Designing a minibinder against ScpB

The target is the SMC-Scp complex subunit ScpB from Burkholderiales.

Target sequence: MDEHLIRNVLEAALLCAQQPMRVSDLAKLFAESDEVKIDVIKQQLLNLQDAWSNKGLELAQLASGWRFQSRPQMQKYLERLNPEKPPKYSRAVLETLAIIAWRQPVTRGDIEDIRGVTVSSQIIKTLEERGWIEVLGHRDAPGRPALLGTTKQFLDDLGLKALDELPGLASEGEVLLAAGDKLAGLFPLEESQEENGSHEQSPVAESNPDTAVVPECGQIVNNG

Starting binder sequence: SPPLSPAEERARIRDLLRRGIRFALGLDPDSDEENEEIESDDREFTHEQFIRALYAGRAFAAAQ

Modelled complex:
């Protein structure tokens, strides 16, 4: 099947779609006789994304699949069609959600301990009704408090593929840029410790369990 | 190196949030200046500022 036709089929399907589409869903557009392999679909999705790089829409890969959406720069224009105020987030909501995203699973008590203020039930309700957080389970402690975490919808609404795409330690280069001037006097020859090489040749792995630092189910382990 | 105590970890997270929010507002993330309008729980953030605060907080964590 001609690659331009494949791309046009994908374009039409994605522009008409009501929800993100996975590659497995997009594969259904092609009969077995068309002999369109998954790898070809993936490549044509990237080509389609590039083809739309200078337009008001973009093709984005989200946690739920691929979707056309307006570019962020278009928001100020598009909101004029609906004069309802765009959603805004209070600092309390922002901090509560950030703690959940960074430290999940967490209880309301864990969030309150970090923020130093009570977390209102309305904040939790708002985040749940937005579809951004969910109960992952309950801690084995008095009161059986709920453990909170972020949802796939949270990732989709932020335009992310996975939680690990939130900003963090992406590379040692980002650490150096953030610490730049202060580190210049401390690490003139730090290639053996801080760089990619020093991490890869880290001989320390024996008995020192880095793995124990961040327990996922950490109710009965040290909180971090 | 030893893991942080619970109190130290909470303080670290609070600092990351503060610095991330200041960065998202175009302010110096390392400033010690208090500003009640910025630190008010009722202070509103746009979607873009919200995303920038989350991203910056994780980047500052990586720098420590």
């Amino acid at each position: 099947m001609d690659e331009h036709l494949i791309r046009n089929v994908l374009e039409a399907a994605l522009l008409c779609a009501q929800q993100p589409m996975r590659v497995s869903d997009l594969a259904k557009l092609f009969a077995e006789s068309d002999e369109v392999k998954i790898d070809v679909i993936k490549q044509q999705l990237l080509n389609l994304q590039d083809a739309w790089s200078n337009k008001g829409l973009e093709l984005a890969q989200l946690a739920s699949g691929w979707r056309f959406q307006s570019r962020p720069q278009m928001q100020k224009y598009l909101e004029r069609l609906n004069p309802e105020k765009p959603p805004k987030y209070s600092r309390a909501v922002l901090e509560t959600l950030a703690i959940i995203a960074w430290r999940q699973p967490v209880t309301r008590g864990d969030i309150e301990d970090i923020r130093g203020v009570t977390v209102s039930s309305q904040i939790i309700k708002t985040l749940e009704e937005r579809g951004w957080i969910e109960v992952l389970g309950h801690r084995d402690a008095p009161g059986r408090p709920a453990l909170l975490g972020t949802t796939k919808q949270f990732l989709d609404d932020l335009g992310l593929k996975a939680l690990d795409e939130l900003p963090g330690l992406a590379s040692e280069g980002e650490v150096l840029l953030a610490a730049g001037d202060k580190l210049a006097g401390l690490f003139p020859l730090e290639e053996s410790q801080e760089e990619n090489g020093s991490h890869e040749q880290s001989p320390v792995a024996e008995s020192n369990p880095d793995t124990a630092v961040v327990p996922e189910c950490g109710q009965i382990v040290n909180n971090g | 190196s030893p893991p942080l105590s619970p109190a130290e970890e909470r303080a670290r997270i609070r600092d990351l949030l503060r610095r991330g929010i200041r960065f998202a507002l175009g302010l110096d993330p390392d400033s010690d200046e208090e500003n009640e309008e910025i630190e008010s729980d009722d202070r509103e953030f746009t979607h873009e500022q919200f995303i920038r605060a989350l991203y910056a907080g994780r980047a500052f964590a990586a720098a420590q």

Every structure here is a computed model of target and binder, and every outcome is a prediction drawn from those models, not a measurement.

Step 1. With the starting binder as our reference, what do the conservative mutations R43K and I51V do?

Result: Predicted affinity rises, and this variant becomes the reference. Binder loop residue 43 keeps its backbone hydrogen bond with target R91, and position 51 in helix 2 still rests against target L158. The binder shifts, bringing its R58 against target F187, but the mutated residues' own contacts do not explain the gain.

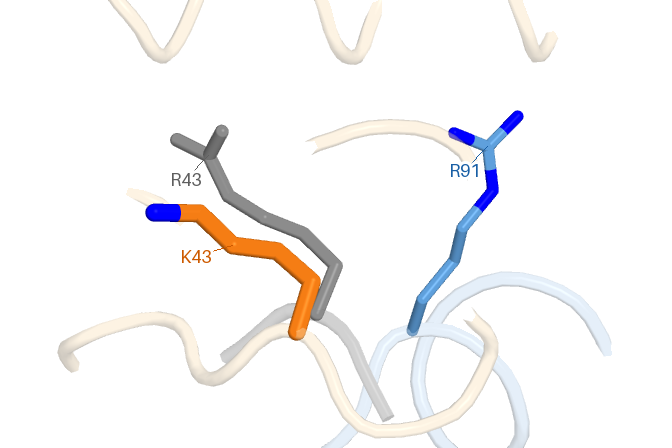
R43K beside target R91, with the old side chain gray, the new one orange and the target blue. Throughout, dashed lines are the polar contacts of just the one model drawn; the discussion ignores those that don't recur across predictions.

Step 2. What if the loop takes I38E, D41Y and K43Q, and helix 2 takes A62Y?

Result: The variant is predicted to bind more weakly and is dropped. Binder positions 38 and 41 lose their backbone hydrogen bonds to target R91, and Y41 cannot keep aspartate's salt bridge with target R115. Binder Q43 retains its backbone bond, and Y62 gains contact with target E172, G173 and V175, apparently too little to compensate.

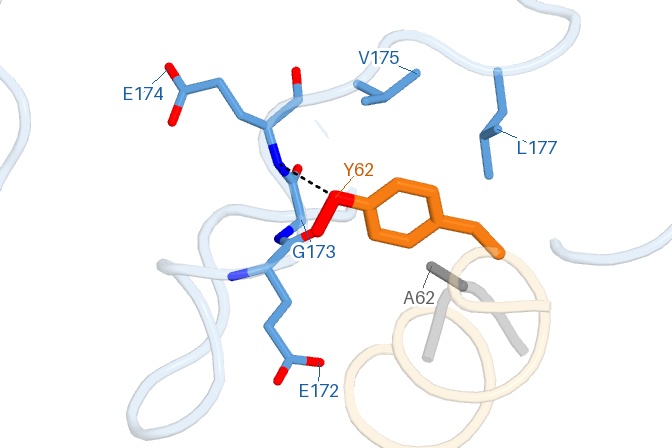
A62Y near target E172, G173 and V175, with the old binder laid onto the new pose.

Step 3. How does R19D in helix 1 fare alongside L54F and Y55K in helix 2?

Result: The set is predicted to be strongly deleterious, so the reference stands. Binder R19 has no stable partner there, while L54 meets target A98 and F154, and binder Y55 meets target L166. Extra bulk and charge may disrupt this hydrophobic patch, but the variant cannot be placed reliably enough to tell.

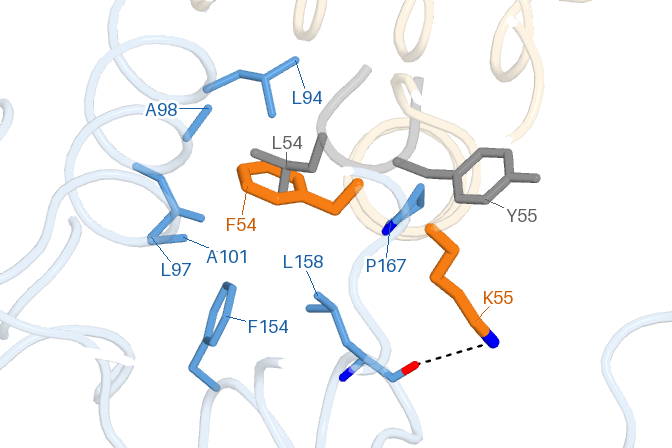
L54F and Y55K among target A98, F154, L158 and P167.

Step 4. What comes of adding aromatics to the helices with E9W, R19W and A63Y?

Result: Predicted affinity falls, and we keep the reference. Binder W9 lies against target R103 but gives up glutamate's salt bridge to it. Binder W19 finds no lasting partner, while Y63 reaches target L169. The shifted pose also costs binder R14 its hydrogen bond to target I114 and puts binder D41 near the like-charged target E95.

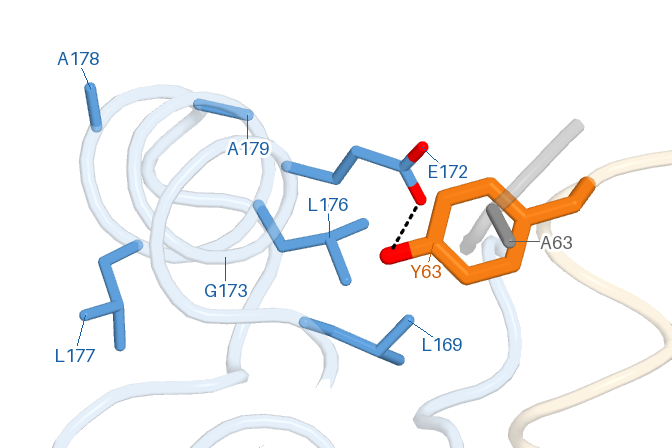
A63Y near target L169, E172 and L176.

Step 5. Suppose helix 1 takes I13T, G20A and I21F, and helix 2 takes Y55E. Which way does the prediction move?

Result: The combination is predicted to improve binding and becomes the reference. Binder T13 hydrogen-bonds to target R103, and binder A20 grazes target W102. Binder F21 covers target R91, L94 and E95 as isoleucine did, perhaps more fully. Binder E55 touches target P167 as well as L166, and binder L54 settles against target W102. No single mutation can take the credit.

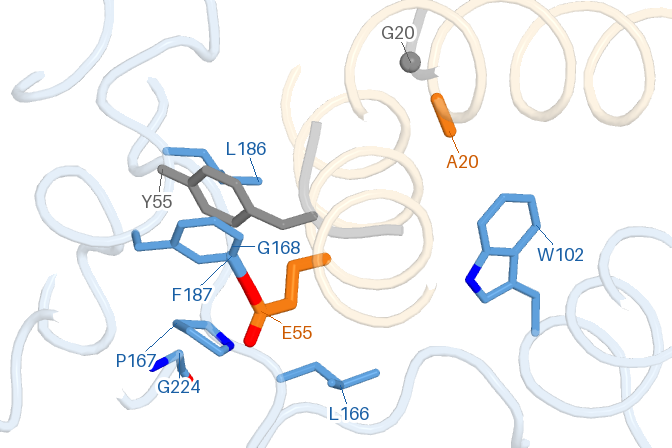
Y55E and G20A with target W102, L166 and P167.

Step 6. How about D41E in the loop, with E55L and R58M in helix 2?

Result: This variant is far inferior by the score and is discarded. Binder E41 keeps the salt bridge to target R115, but loses the backbone bonds with target R91 and A92 and approaches the negative E95. Charge alone therefore seems insufficient here. Binder L55 moves to target L183, while binder M58 gains contact with target W102 as binder L54 loses it.

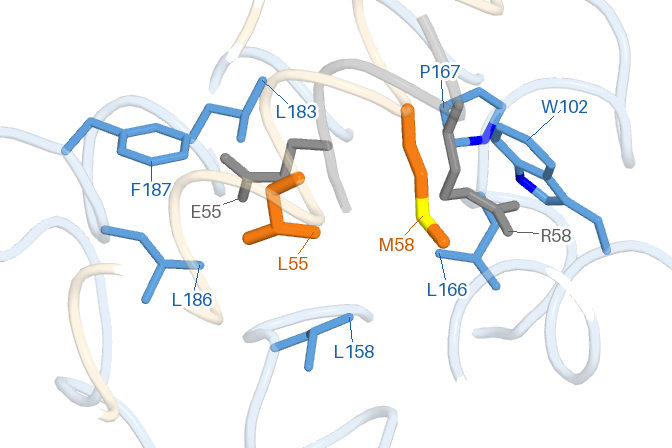
R58M and E55L near target W102, L166 and L183, with the old binder laid onto the new pose.

Step 7. What follows from combining T13I, F21Y, F45L and E55Y?

Result: These mutations are predicted to impair binding, leaving the reference in place. Binder positions 21 and 45 both lose contact with target L94, suggesting that phenylalanine suits this nonpolar spot. Binder I13 gives up the hydrogen bond to target R103, and binder Y55 trades target P167 for L160.

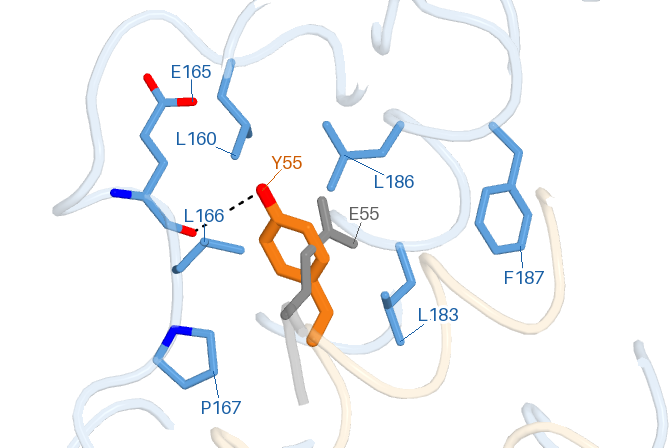
E55Y beside target L160, L166 and P167.

Step 8. What does tryptophan do in both helices and the loop, as F23W, D41W and F50W?

Result: Predicted affinity falls sharply, and nothing is carried forward. The variant has no dependable pose, so only the old contacts offer clues. Binder F23 has no steady partner, but D41W removes the charge that pairs with target R115, and F50W may overfill the space at target L94 and L97.

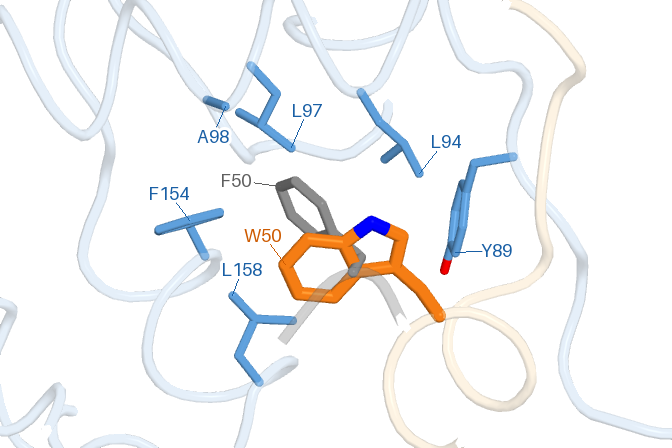
F50W laid onto the reference pose, near target Y89, L94 and L97.

Step 9. Where do L4Y near the N terminus, T13I in helix 1 and H47Q in helix 2 take us?

Result: The variant is predicted to bind more tightly and becomes the reference. Where binder H47 leans on target L158, Q47 hydrogen-bonds to target R130 and the backbone of D157, and lies against target W132. Glutamine's amide can both donate and accept, which plausibly suits this site, although the mutation is not tested alone. Binder I13 contacts target R103 and I114, while binder Y4 makes no lasting contact.

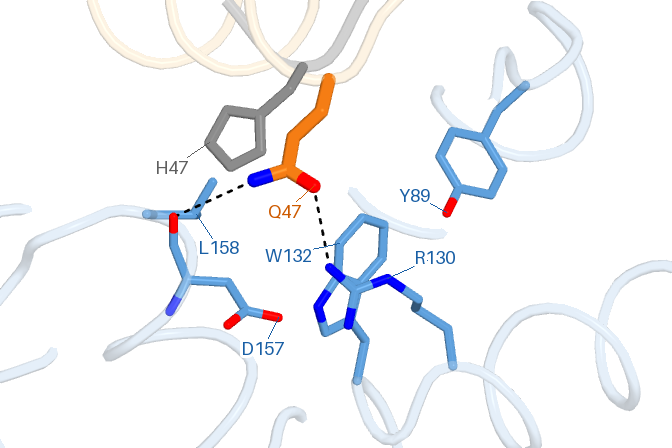
H47Q with target R130, W132, D157 and L158.

Step 10. What should we expect from L17W, R18Q, E44S and F50I?

Result: They are predicted to impair binding severely and are set aside. In the reference, binder L17 in helix 1 nestles among target E95, I99 and W102, and binder F50 covers target L94, L97 and A98. Binder R18 only brushes target R91, and binder E44 meets target K88. Tryptophan may crowd its site and isoleucine underfill its own, but the new pose is too uncertain to confirm either.

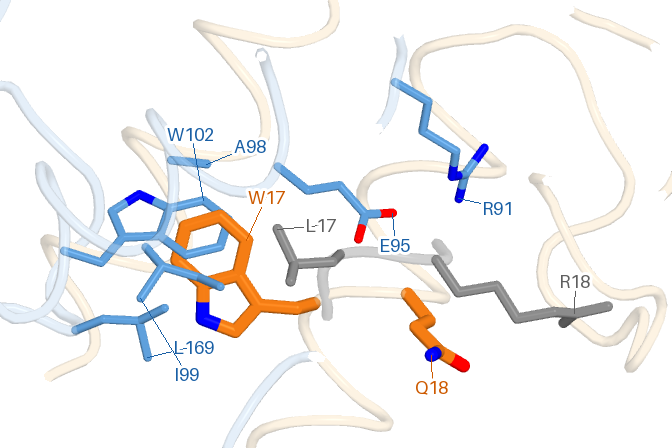
L17W and R18Q laid onto the reference pose, near target R91, I99 and W102.

Step 11. What if hydrophobic bulk is redistributed through F45W, F50L and L54A?

Result: The variant is predicted to bind much more weakly, so the reference holds. The original side chains together cover target R91, L94, L97, A98 and W102, along one helix. No trustworthy pose emerges, but since the replacements are all hydrophobic, shape probably matters too.

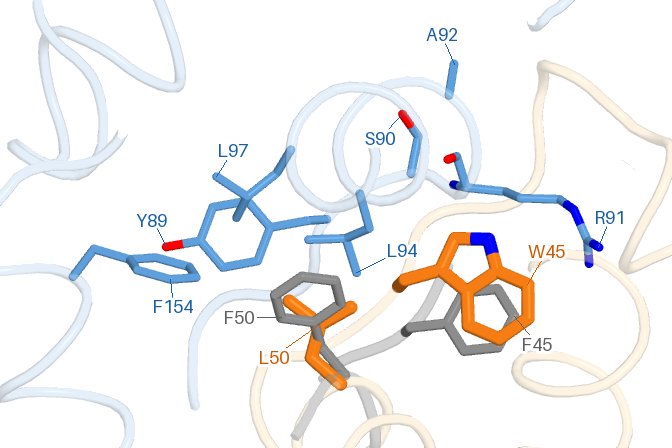
F50L and F45W laid onto the reference pose, near target Y89, R91, L94 and L97.

Step 12. How does the binder respond to Y4L and F23H?

Result: The pair is predicted to be about neutral, and the reference is unchanged. Neither position engages the target steadily before or after, which may explain the tolerance.

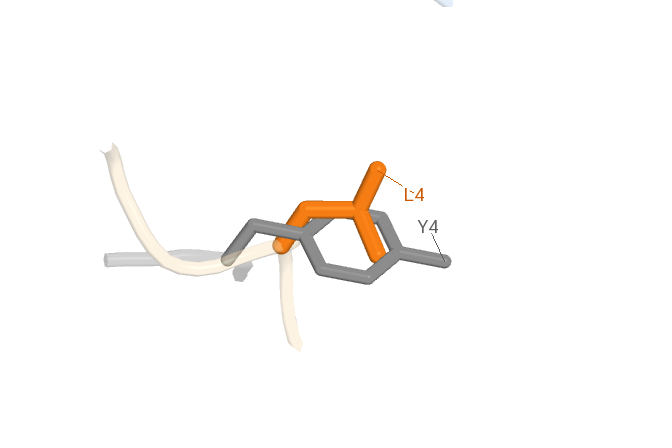
Y4L, with no target residue near enough to draw.

Step 13. What happens with a lysine in each helix, R10K and L54K?

Result: Predicted affinity falls steeply, and neither mutation is kept. In the reference, binder R10 lies along target D113 and I114, and binder L54 against target W102. R10K preserves charge, whereas L54K brings one into hydrophobic surroundings. That makes L54K the likelier cause, though there is no reliable pose to check.

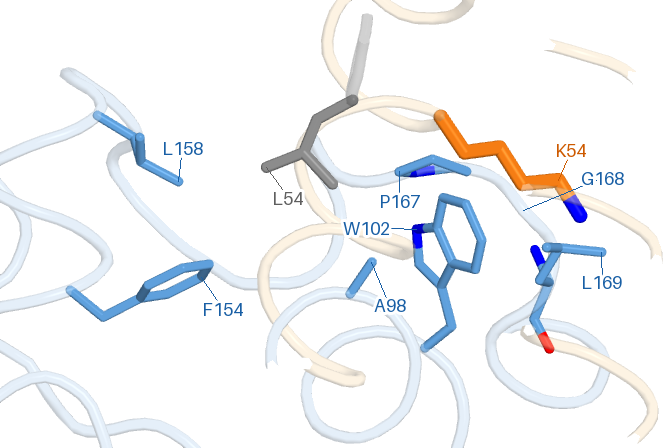
L54K laid onto the reference pose, among target A98, W102 and F154.

Step 14. And what of the modest substitutions E39Q, S40T, L54I and A61S?

Result: Together they are predicted to be highly deleterious, and we stay with the reference. Binder I54, branched closer to the backbone than leucine, leaves target W102 for L166 and P167. In the loop, binder T40 gains a hydrogen bond to target R91, but binder I38 and D41 lose their backbone bonds to the target. Binder positions 39 and 61 shed only glancing contacts, so the other rearrangements seem more important.

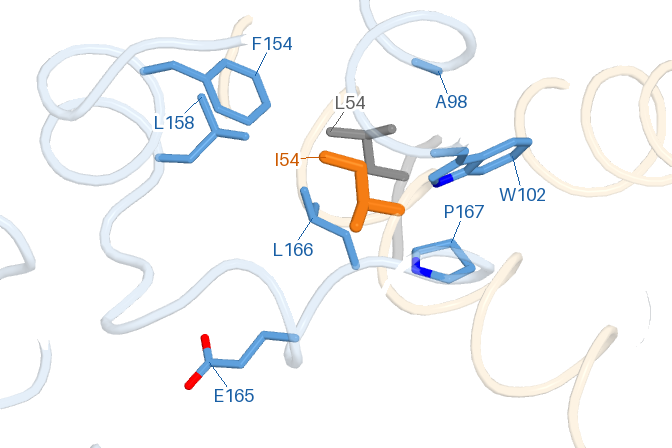
L54I with target W102, L166 and P167.

Step 15. What do L16Y in helix 1 and E44W in the loop bring?

Result: By the score, the variant is greatly inferior and is not adopted. Binder W44 extends its contact from target K88 to Y89 and S90, while binder Y16 keeps target L169 but loses W102. The wider loop contact apparently cannot offset that loss or the accompanying shift in pose.

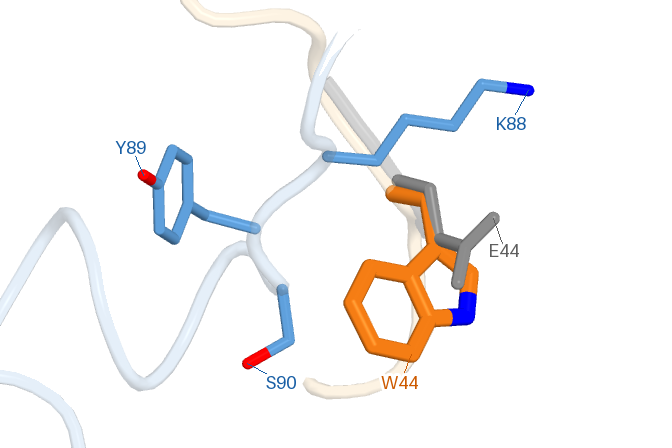
E44W beside target K88, Y89 and S90, with the old binder laid onto the new pose.

The best design overall is the reference from step 9. It carries L4Y, G20A, I21F, R43K, H47Q, I51V and Y55E, and is predicted to bind far more tightly than the start.

Final binder sequence: SPPYSPAEERARIRDLLRRAFRFALGLDPDSDEENEEIESDDKEFTQEQFVRALEAGRAFAAAQ

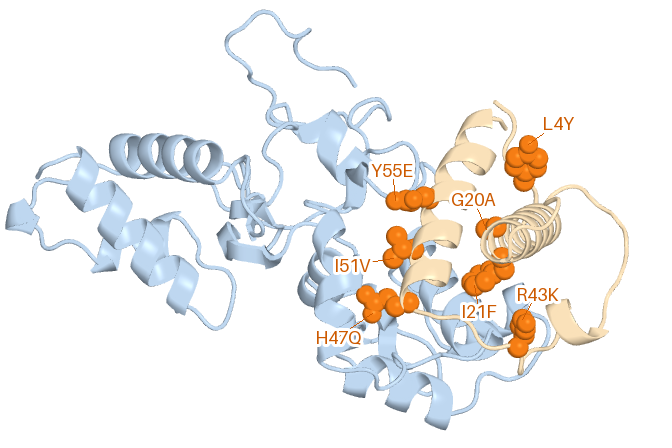
The final complex, with the target pale blue, the binder pale orange and the side chains that differ from the start as orange spheres.

So what does ScpB want from a binder? The predictions favor closely fitted hydrophobic side chains along the target helix from R91 to W102: leucines at binder positions 16, 17 and 54 around W102, and phenylalanines at 21, 45 and 50 around L94. They favor a loop whose backbone pairs with target Y89, R91 and A92, with a short, acidic binder D41 reaching target R115. At the edges, they favor binder E9 opposite target R103 and an amide at binder position 47 linking target R130 and D157.

Because the mutations come in groups, the warnings are inferences. Still, every variant that replaces binder D41, F50 or L54 is predicted to bind more weakly. Avoid reshaping those side chains, putting charge at 54, or trading the loop's backbone hydrogen bonds for aromatic contacts at the periphery.